Engineer: The target is a DUF1104 domain-containing protein from Helicobacter bizzozeronii, possibly just one domain of it, and the binder is an 80-residue minibinder.

Target sequence: MKSVKLGLSTLVLASLCSGLWANGVSFKDKSNQELIEMAGKVVPNEVPDYQMELFKRMKGMNAEQKKKFHDQLKEAADKNTENMTMEEFEKRREAIRAAIKARIAKMTRAEYKNSGLSAKSCGCHAKL

Starting binder: SDNDVMWDAVRTRLELDKKTVEGQPNPEIKQAFREMQRYARQKRKRPVVRAFRRLRRAAKGVDDEDLEFFIDVIAILLSP

Here is the predicted structure of the unmutated complex.
């Protein structure tokens, strides 16, 4: 049996994992429907990128499209979190809030204003 | 933990905006900022919030977009 723990493979994996984090998770290639279906399931550390992408999509929408998109997101998030206890839900909210704060702490003024995280739309953050 | 993440974020912001805030002519702003730095290192939230409120009050009417940005971000980071 050739070892799954070949030292070179292990070192390369660790190094690549560090390098891969520089690229992050991309939501830009997902359809609006795919983004809707993920609502409430996005890992808290990825929620800042997810919310920024939702904001970009909504900037291209008229008022009716925004309302529909928002309602679909809320419905999907409610469905995807329906089996959470209150404690699990509160822990998720706190982890998301912490991730958003960590992202904002490192932004330039221009990045912050364009991100959708600056609107103090805490309701949107809590829903997601 | 969420507490440690918040303090890292607060201290990071205080470092990034240090020149902007210490460049203010009003000594009340600079003094409050230094208190925030001190209490943030100690992870003492109530004193940081009190110093921040003093800074924000002293900064009313100041026309400085970078200072306004600092104030807005810190308010978010310190929010519950």
């Amino acid at each position: 049996m050739k070892s799954v723990k070949l030292g070179l493979s292990t070192l390369v994996l660790a190094s690549l994992c560090s390098g891969l984090w520089a690229n992050g998770v991309s939501f830009k290639d997902k359809s609006n429907q795919e983004l809707i279906e993920m609502a409430g399931k996005v890992v808290p550390n990825e929620v800042p990128d997810y919310q920024m992408e939702l904001f970009k999509r909504m900037k291209g929408m008229n008022a009716e499209q925004k309302k529909k998109f928002h309602d679909q997101l809320k419905e999907a998030a409610d469905k995807n979190t329906e089996n959470m206890t209150m404690e699990e839900f509160e822990k998720r909210r706190e982890a998301i809030r912490a991730a958003i704060k960590a992202r904002i702490a490192k932004m330039t003024r221009a990045e912050y204003k364009n991100s959708g995280l600056s609107a103090k739309s805490c309701g949107c953050h809590a829903k997601l | 933990s969420d507490n440690d993440v918040m303090w890292d974020a607060v201290r990071t912001r205080l470092e990034l905006d240090k020149k902007t805030v210490e460049g203010q002519p009003n000594p009340e702003i600079k003094q409050a900022f230094r208190e925030m730095q001190r209490y943030a290192r100690q992870k003492r939230k109530r004193p940081v919030v009190r110093a921040f409120r003093r800074l924000r009050r002293a900064a009313k009417g100041v026309d400085d977009e970078d200072l306004e940005f600092f104030i807005d971000v810190i308010a978010i980071l310190l929010s519950p």

Where do they meet?

Analyst: On a largely helical, positively charged stretch of the target from R97 to Y112, with a loop at M107 and T108. Binder helices 1 and 4 face it, along with the binder's tail. Every structure and binding outcome here comes from a prediction model, not from measurement.

Engineer: Each variant mutates the binder and is compared with the template, the best design so far. What does R13->E/E65->S do?

Analyst: Predicted binding is far weaker, and the model cannot place the binder reliably. R13, in helix 1, hydrogen-bonds to the backbone of target A105 and M107, while E65, in helix 4, forms a salt bridge with target R109. Glutamate cannot donate those hydrogen bonds and serine has no charge, so either could be costly.

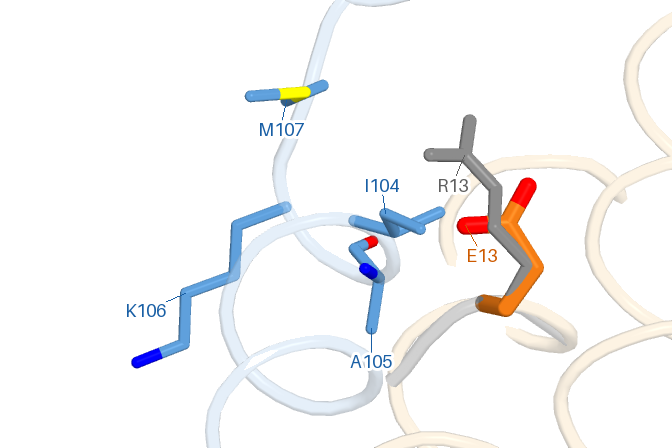
R13->E laid onto the template's pose near target A105 and M107, with the old side chain gray, the new one orange and target residues blue. Only one of the repeated predictions is pictured each time, with dashes for its possible hydrogen bonds; only those that persist from model to model count as bonds in the text.

Engineer: And E65->N/S79->N?

Analyst: That ranks lower. Neutral N65 still lies against target R109, but its salt bridge is gone, as is that of binder D66. In the tail, N79 only grazes target R97 and K101, losing the backbone hydrogen bond S79 makes to K101. Both losses plausibly contribute.

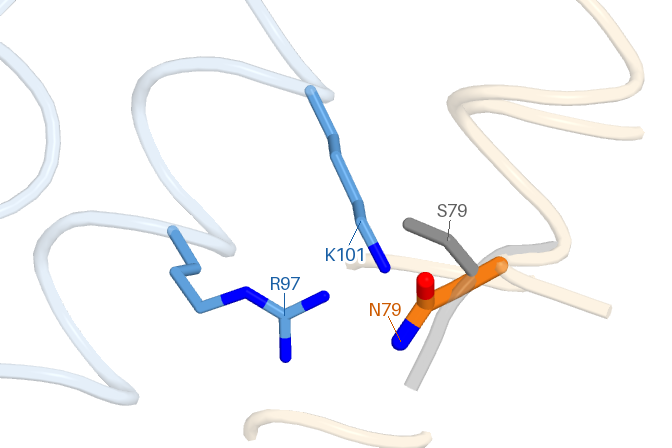
S79->N beside target R97 and K101.

Engineer: What about L16->T in helix 1, with F69->Y in helix 4?

Analyst: It comes out behind in the prediction. Tyrosine keeps F69's contacts with target T108, R109 and Y112, and adds hydrogen bonds to the M107 and T108 backbone. T16 loses leucine's light touch on target A105 and K106. Either that touch matters or the hydroxyl costs more to bury than it gains.

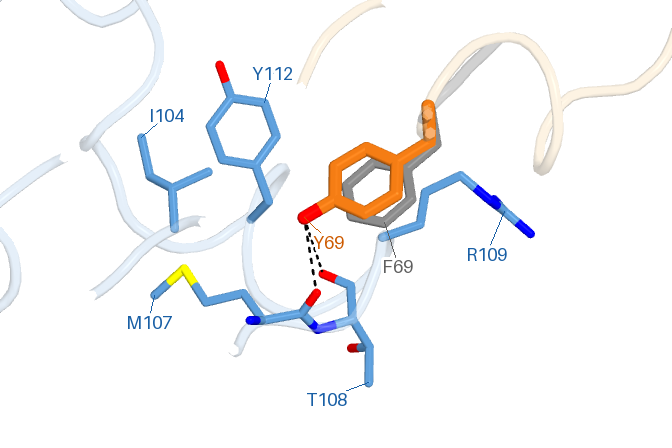
F69->Y among target M107, T108, R109 and Y112.

Engineer: How does V21->L/D72->E fare?

Analyst: Predicted binding is stronger, and this becomes the template. D72, in helix 4, has no lasting target contact, whereas glutamate, one carbon longer, rests against target Y112 and hydrogen-bonds to it. That reach is the likely explanation, since position 21 in helix 1 stays off the target, though the mutations are not separated.

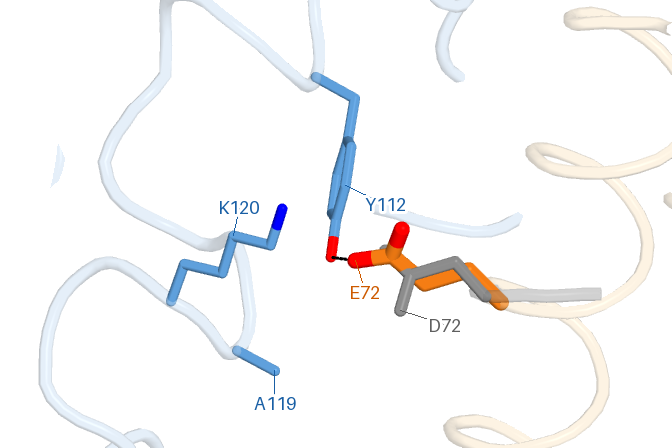
D72->E near target Y112, A119 and K120.

Engineer: On that template, A9->L/P25->E?

Analyst: It ranks higher, so both mutations join L21 and E72 in the template. A9, in helix 1, only brushes target K101, A102 and A105, while leucine fits against them. Small alanines and a lysine's carbon chain offer a surface suited to a larger nonpolar residue. Loop position 25 has no persistent target contact either way, so any contribution is probably indirect.

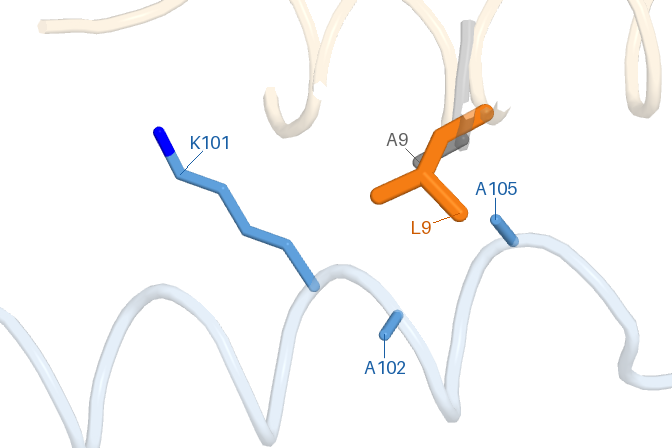
A9->L facing target K101, A102 and A105.

Engineer: What happens with E65->M/F69->H?

Analyst: It is much less likely to bind, by the model. Methionine still touches target R109, but the salt bridges from binder positions 65 and 66 both disappear. Histidine keeps phenylalanine's neighbours and hydrogen-bonds to the target M107 backbone. That apparently cannot offset the lost charge pairing, the more polar ring, or both.

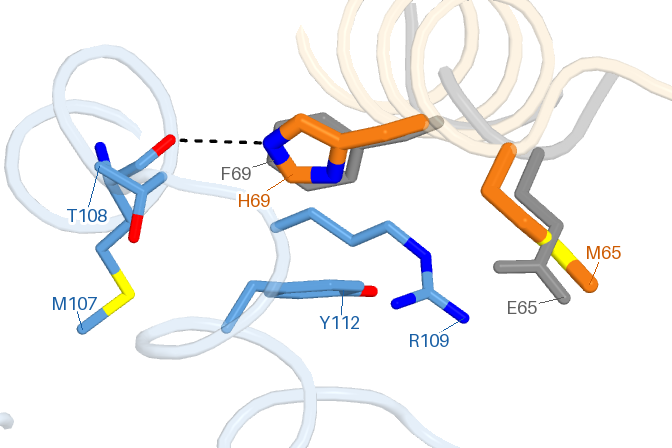
F69->H/E65->M around target M107, T108, R109 and Y112.

Engineer: Suppose the chemistry stays similar, with L9->I/E65->D?

Analyst: The prediction puts it behind. D65 preserves the salt bridge to target R109, and binder I76 settles closer to target I104. Isoleucine at 9, however, keeps target A102 and A105 while losing K101. Its branch near the backbone may fit less well, although the shorter acid could also contribute.

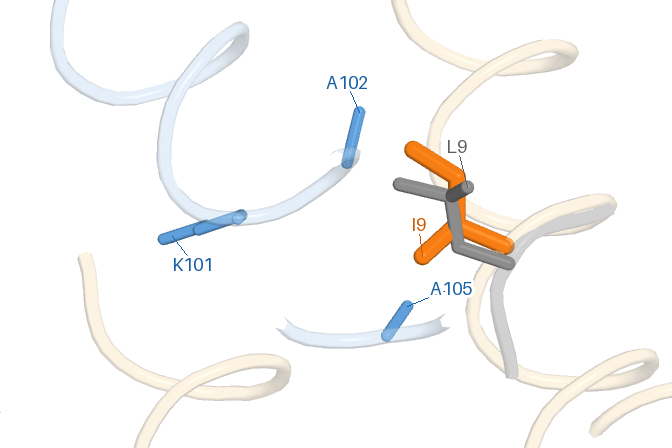
L9->I beside target K101, A102 and A105.

Engineer: What about two tryptophans, R13->W/I76->W?

Analyst: This ranks far lower, with no trustworthy placement. Tryptophan cannot reproduce arginine's array of hydrogen-bond donors toward the target backbone. I76, in helix 4, only skims target K101, I104 and Y112 in this template, but that need not mean there is room for a double ring.

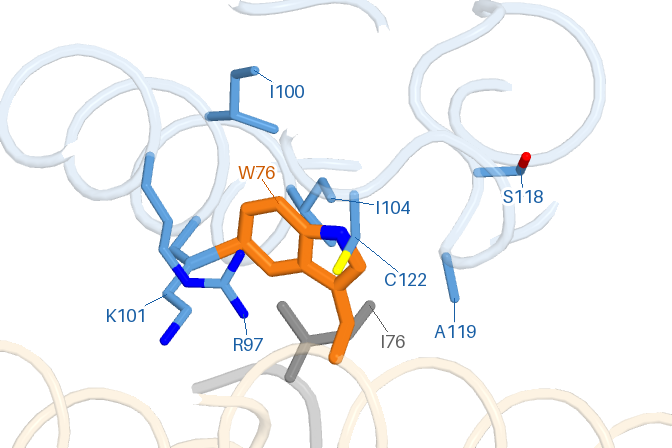
I76->W near target R97, K101, I104 and A119.

Engineer: And R13->F/F69->N?

Analyst: Predicted binding is much weaker, and the binder's position is uncertain. Phenylalanine has no side-chain donor for the target A105 and M107 backbone, while small, polar asparagine is unlikely to cover target T108, R109 and Y112 as a ring does.

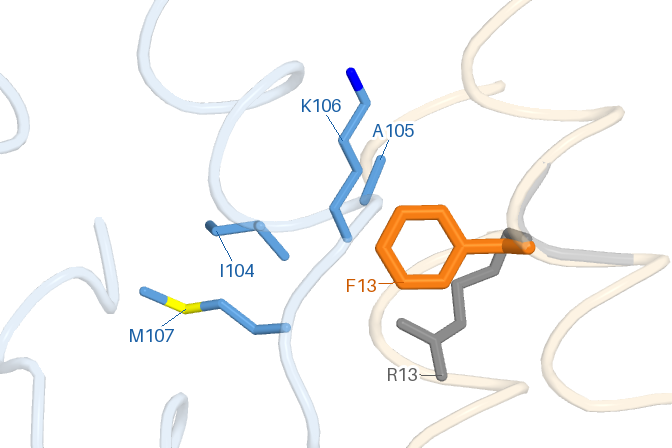
R13->F laid onto the template's pose beside target I104, A105, K106 and M107.

Engineer: How about L16->E/S79->A?

Analyst: It falls far behind in the prediction. A79 keeps the hydrogen bond to target K101, which uses the binder's backbone. E16 loses leucine's faint contact with target A105 and K106. So small a difference does not explain the drop, though leucine might also support the binder's own fold.

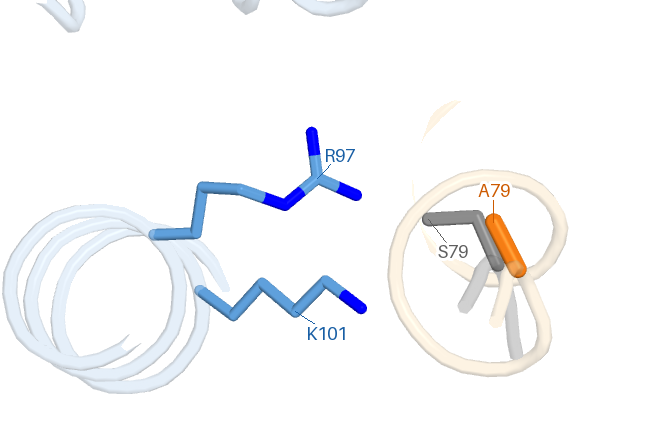
S79->A next to target R97 and K101.

Engineer: What does F69->K/E72->P give?

Analyst: A far lower ranking, and no dependable arrangement of the complex. Lysine replaces the ring with a positive charge beside target R109. Proline cannot make E72's side-chain hydrogen bond to target Y112 and may bend helix 4.

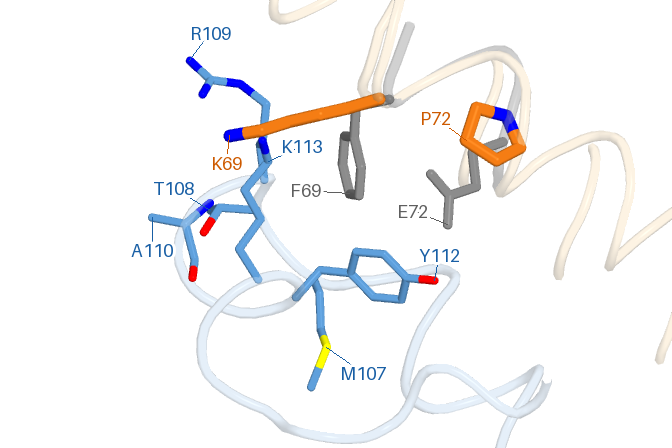
F69->K/E72->P laid onto the template's pose near target T108, R109, Y112 and K113.

Engineer: And F69->N/I76->D?

Analyst: By the model, it is far less likely to bind, and its docking is unresolved. Both mutations turn nonpolar residues on helix 4 polar. That probably spoils a face which otherwise covers target I104 and Y112.

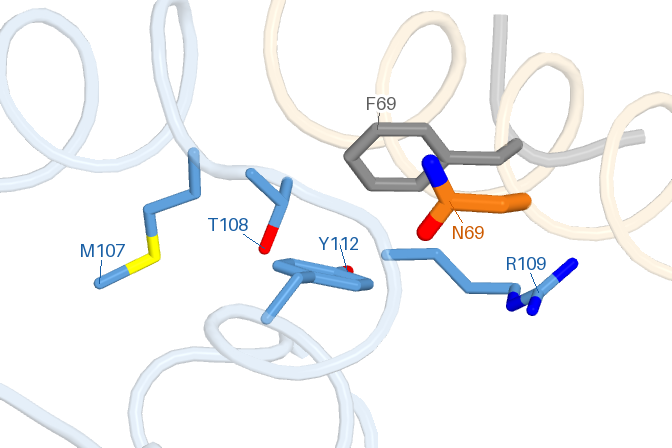
F69->N near target M107, T108, R109 and Y112.

Engineer: What of T12->Q in helix 1, together with E72->D?

Analyst: Predicted binding is weaker. Q12 just grazes target K106, as threonine does, and here D72 retains both the contact and the hydrogen bond with target Y112. The shorter acid may reach less comfortably, but the contacts show no clear cause.

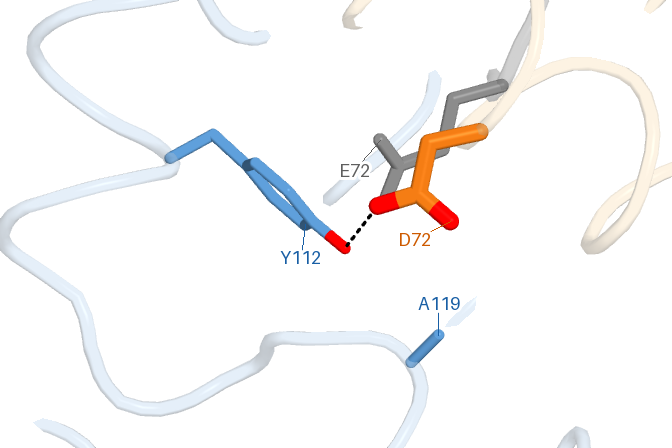
E72->D beside target Y112 and A119.

Engineer: What about F69->E, with P80->Q at the tail?

Analyst: It comes out well behind, without a credible predicted complex. An acid near target R109 might seem attractive, but it gives up the ring's broad nonpolar surface. P80 hydrogen-bonds through its backbone to target R97, and glutamine may loosen that end.

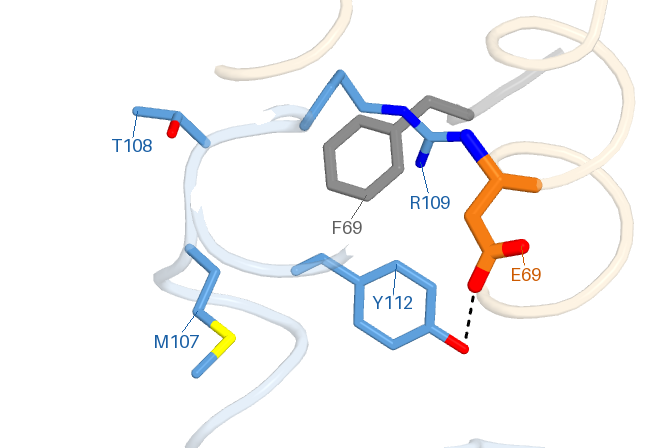
F69->E among target M107, T108, R109 and Y112.

Engineer: And F69->D/I76->Q?

Analyst: That ranks far lower, and the model finds no convincing fit. Aspartate offers even less surface for target T108, R109 and Y112, and glutamine brings a polar group toward target I104. Burying such groups without partners is generally costly.

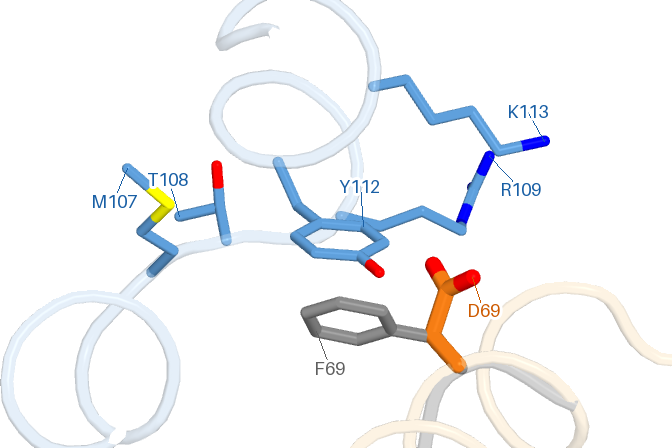
F69->D laid onto the template's pose near target T108, R109, Y112 and K113.

Engineer: How does L9->Y/F69->E do?

Analyst: Predicted binding is far weaker, with the placement again in doubt. Tyrosine may be bulky for leucine's spot on target K101, A102 and A105. Both variants carrying E69 lose a reliable placement, which casts suspicion on it without isolating it.

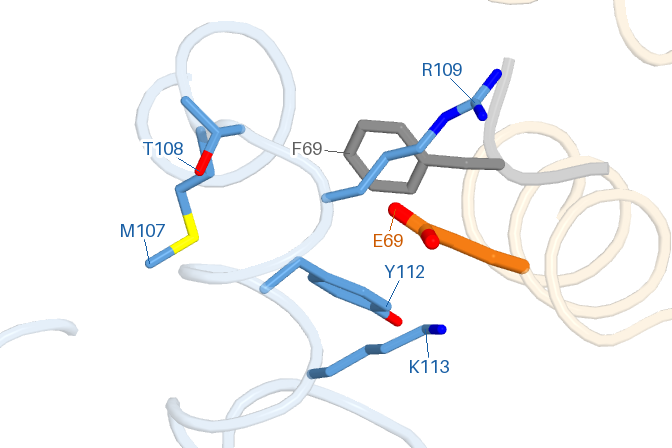
F69->E near target T108, R109, Y112 and K113.

Engineer: What if E72->D is paired with S79->A?

Analyst: The pair ranks lower. D72 touches target Y112 without the hydrogen bond, while binder I76 gains closer contact with that ring. A79 again keeps its backbone bond to target K101. Both variants returning to D72 trail the template, consistent with glutamate's length helping.

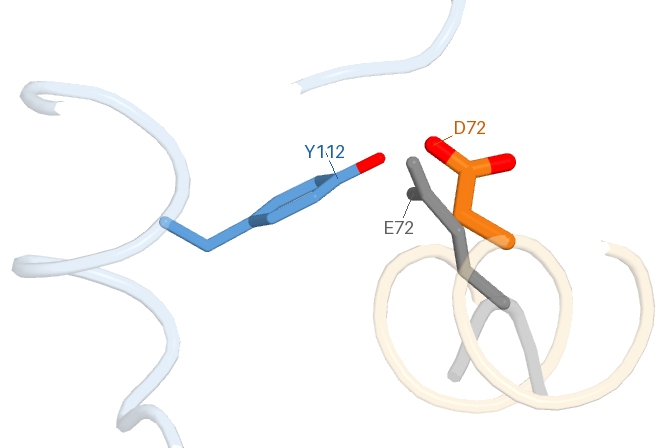
E72->D beside target Y112.

Engineer: And I76->M/L77->R?

Analyst: It is far less likely to bind, by the model, which cannot settle on a placement. L77, in helix 4, lies against target K101 and A105, so arginine would bring like charges together at a nonpolar contact. Methionine is the milder change, but its share is unknown.

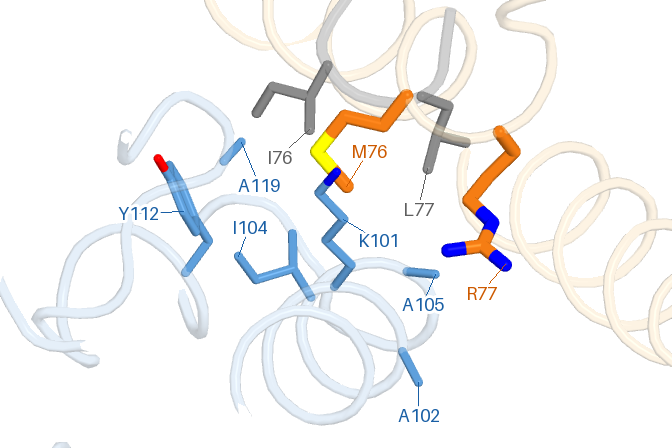
L77->R/I76->M near target K101, I104, A105 and Y112.

Engineer: What about L9->Y/F69->I?

Analyst: The prediction puts it far behind. Y9 keeps leucine's three target neighbours, but I69 loses target T108 while retaining R109 and Y112. Binder R13 leaves target A105 and bonds to the I104 backbone, binder E65 shifts its close contact from target R109 to K113, and binder D17 gains a salt bridge to R109. This suggests the changed shapes push the binder into a less favourable fit.

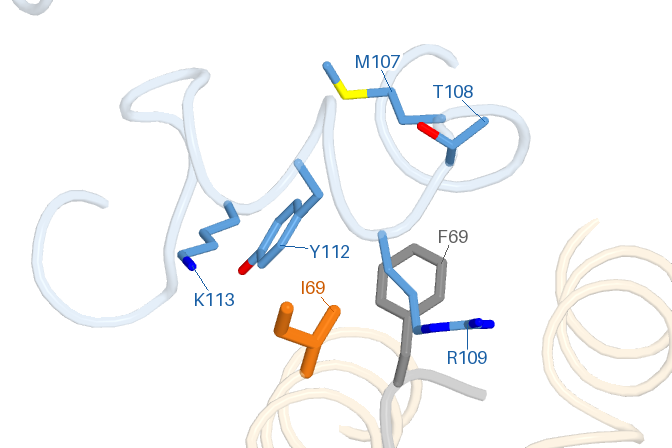
F69->I among target T108, R109, Y112 and K113.

Engineer: Which design is best overall?

Analyst: The template carrying A9->L/V21->L/P25->E/D72->E. Its predicted binding is far stronger than the start's, and its interface is modelled with confidence.

Final binder: SDNDVMWDLVRTRLELDKKTLEGQENPEIKQAFREMQRYARQKRKRPVVRAFRRLRRAAKGVDDEDLEFFIEVIAILLSP

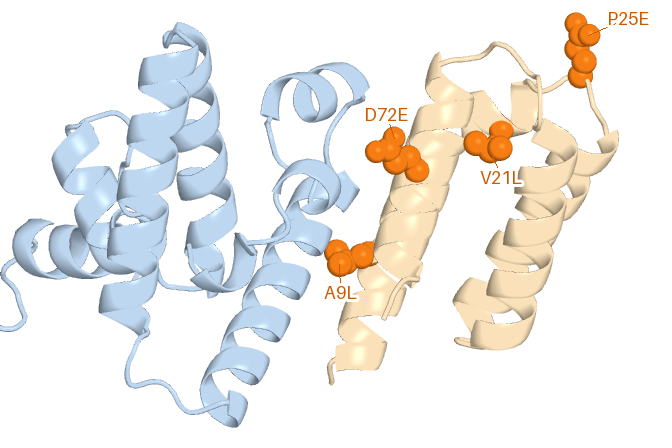
The final complex, with the target pale blue, the binder pale orange and side chains that differ from the start as orange spheres.

Engineer: So what does this target want from a binder?

Analyst: The predictions favor a nonpolar core bordered by well-placed polar groups, though paired mutations leave individual contributions inferred. Binder L9 and L77 cover the target's K101 and A105 patch, V73 meets I104, and F69 spans T108, R109 and Y112. Around them, the binder needs arginine at 13 for the target backbone, acids at 65 and 66 for R109, and glutamate's reach at 72 for Y112. The backbone of binder positions 79 and 80 holds target K101 and R97.

The predictions argue against replacing R13 or F69, even with another ring at 69, and against neutralizing E65 or shortening E72. They also disfavor polar residues at 16 and 76, positive charge at 77, and isoleucine or tyrosine at 9. An added hydrogen bond is not enough by itself to improve predicted binding.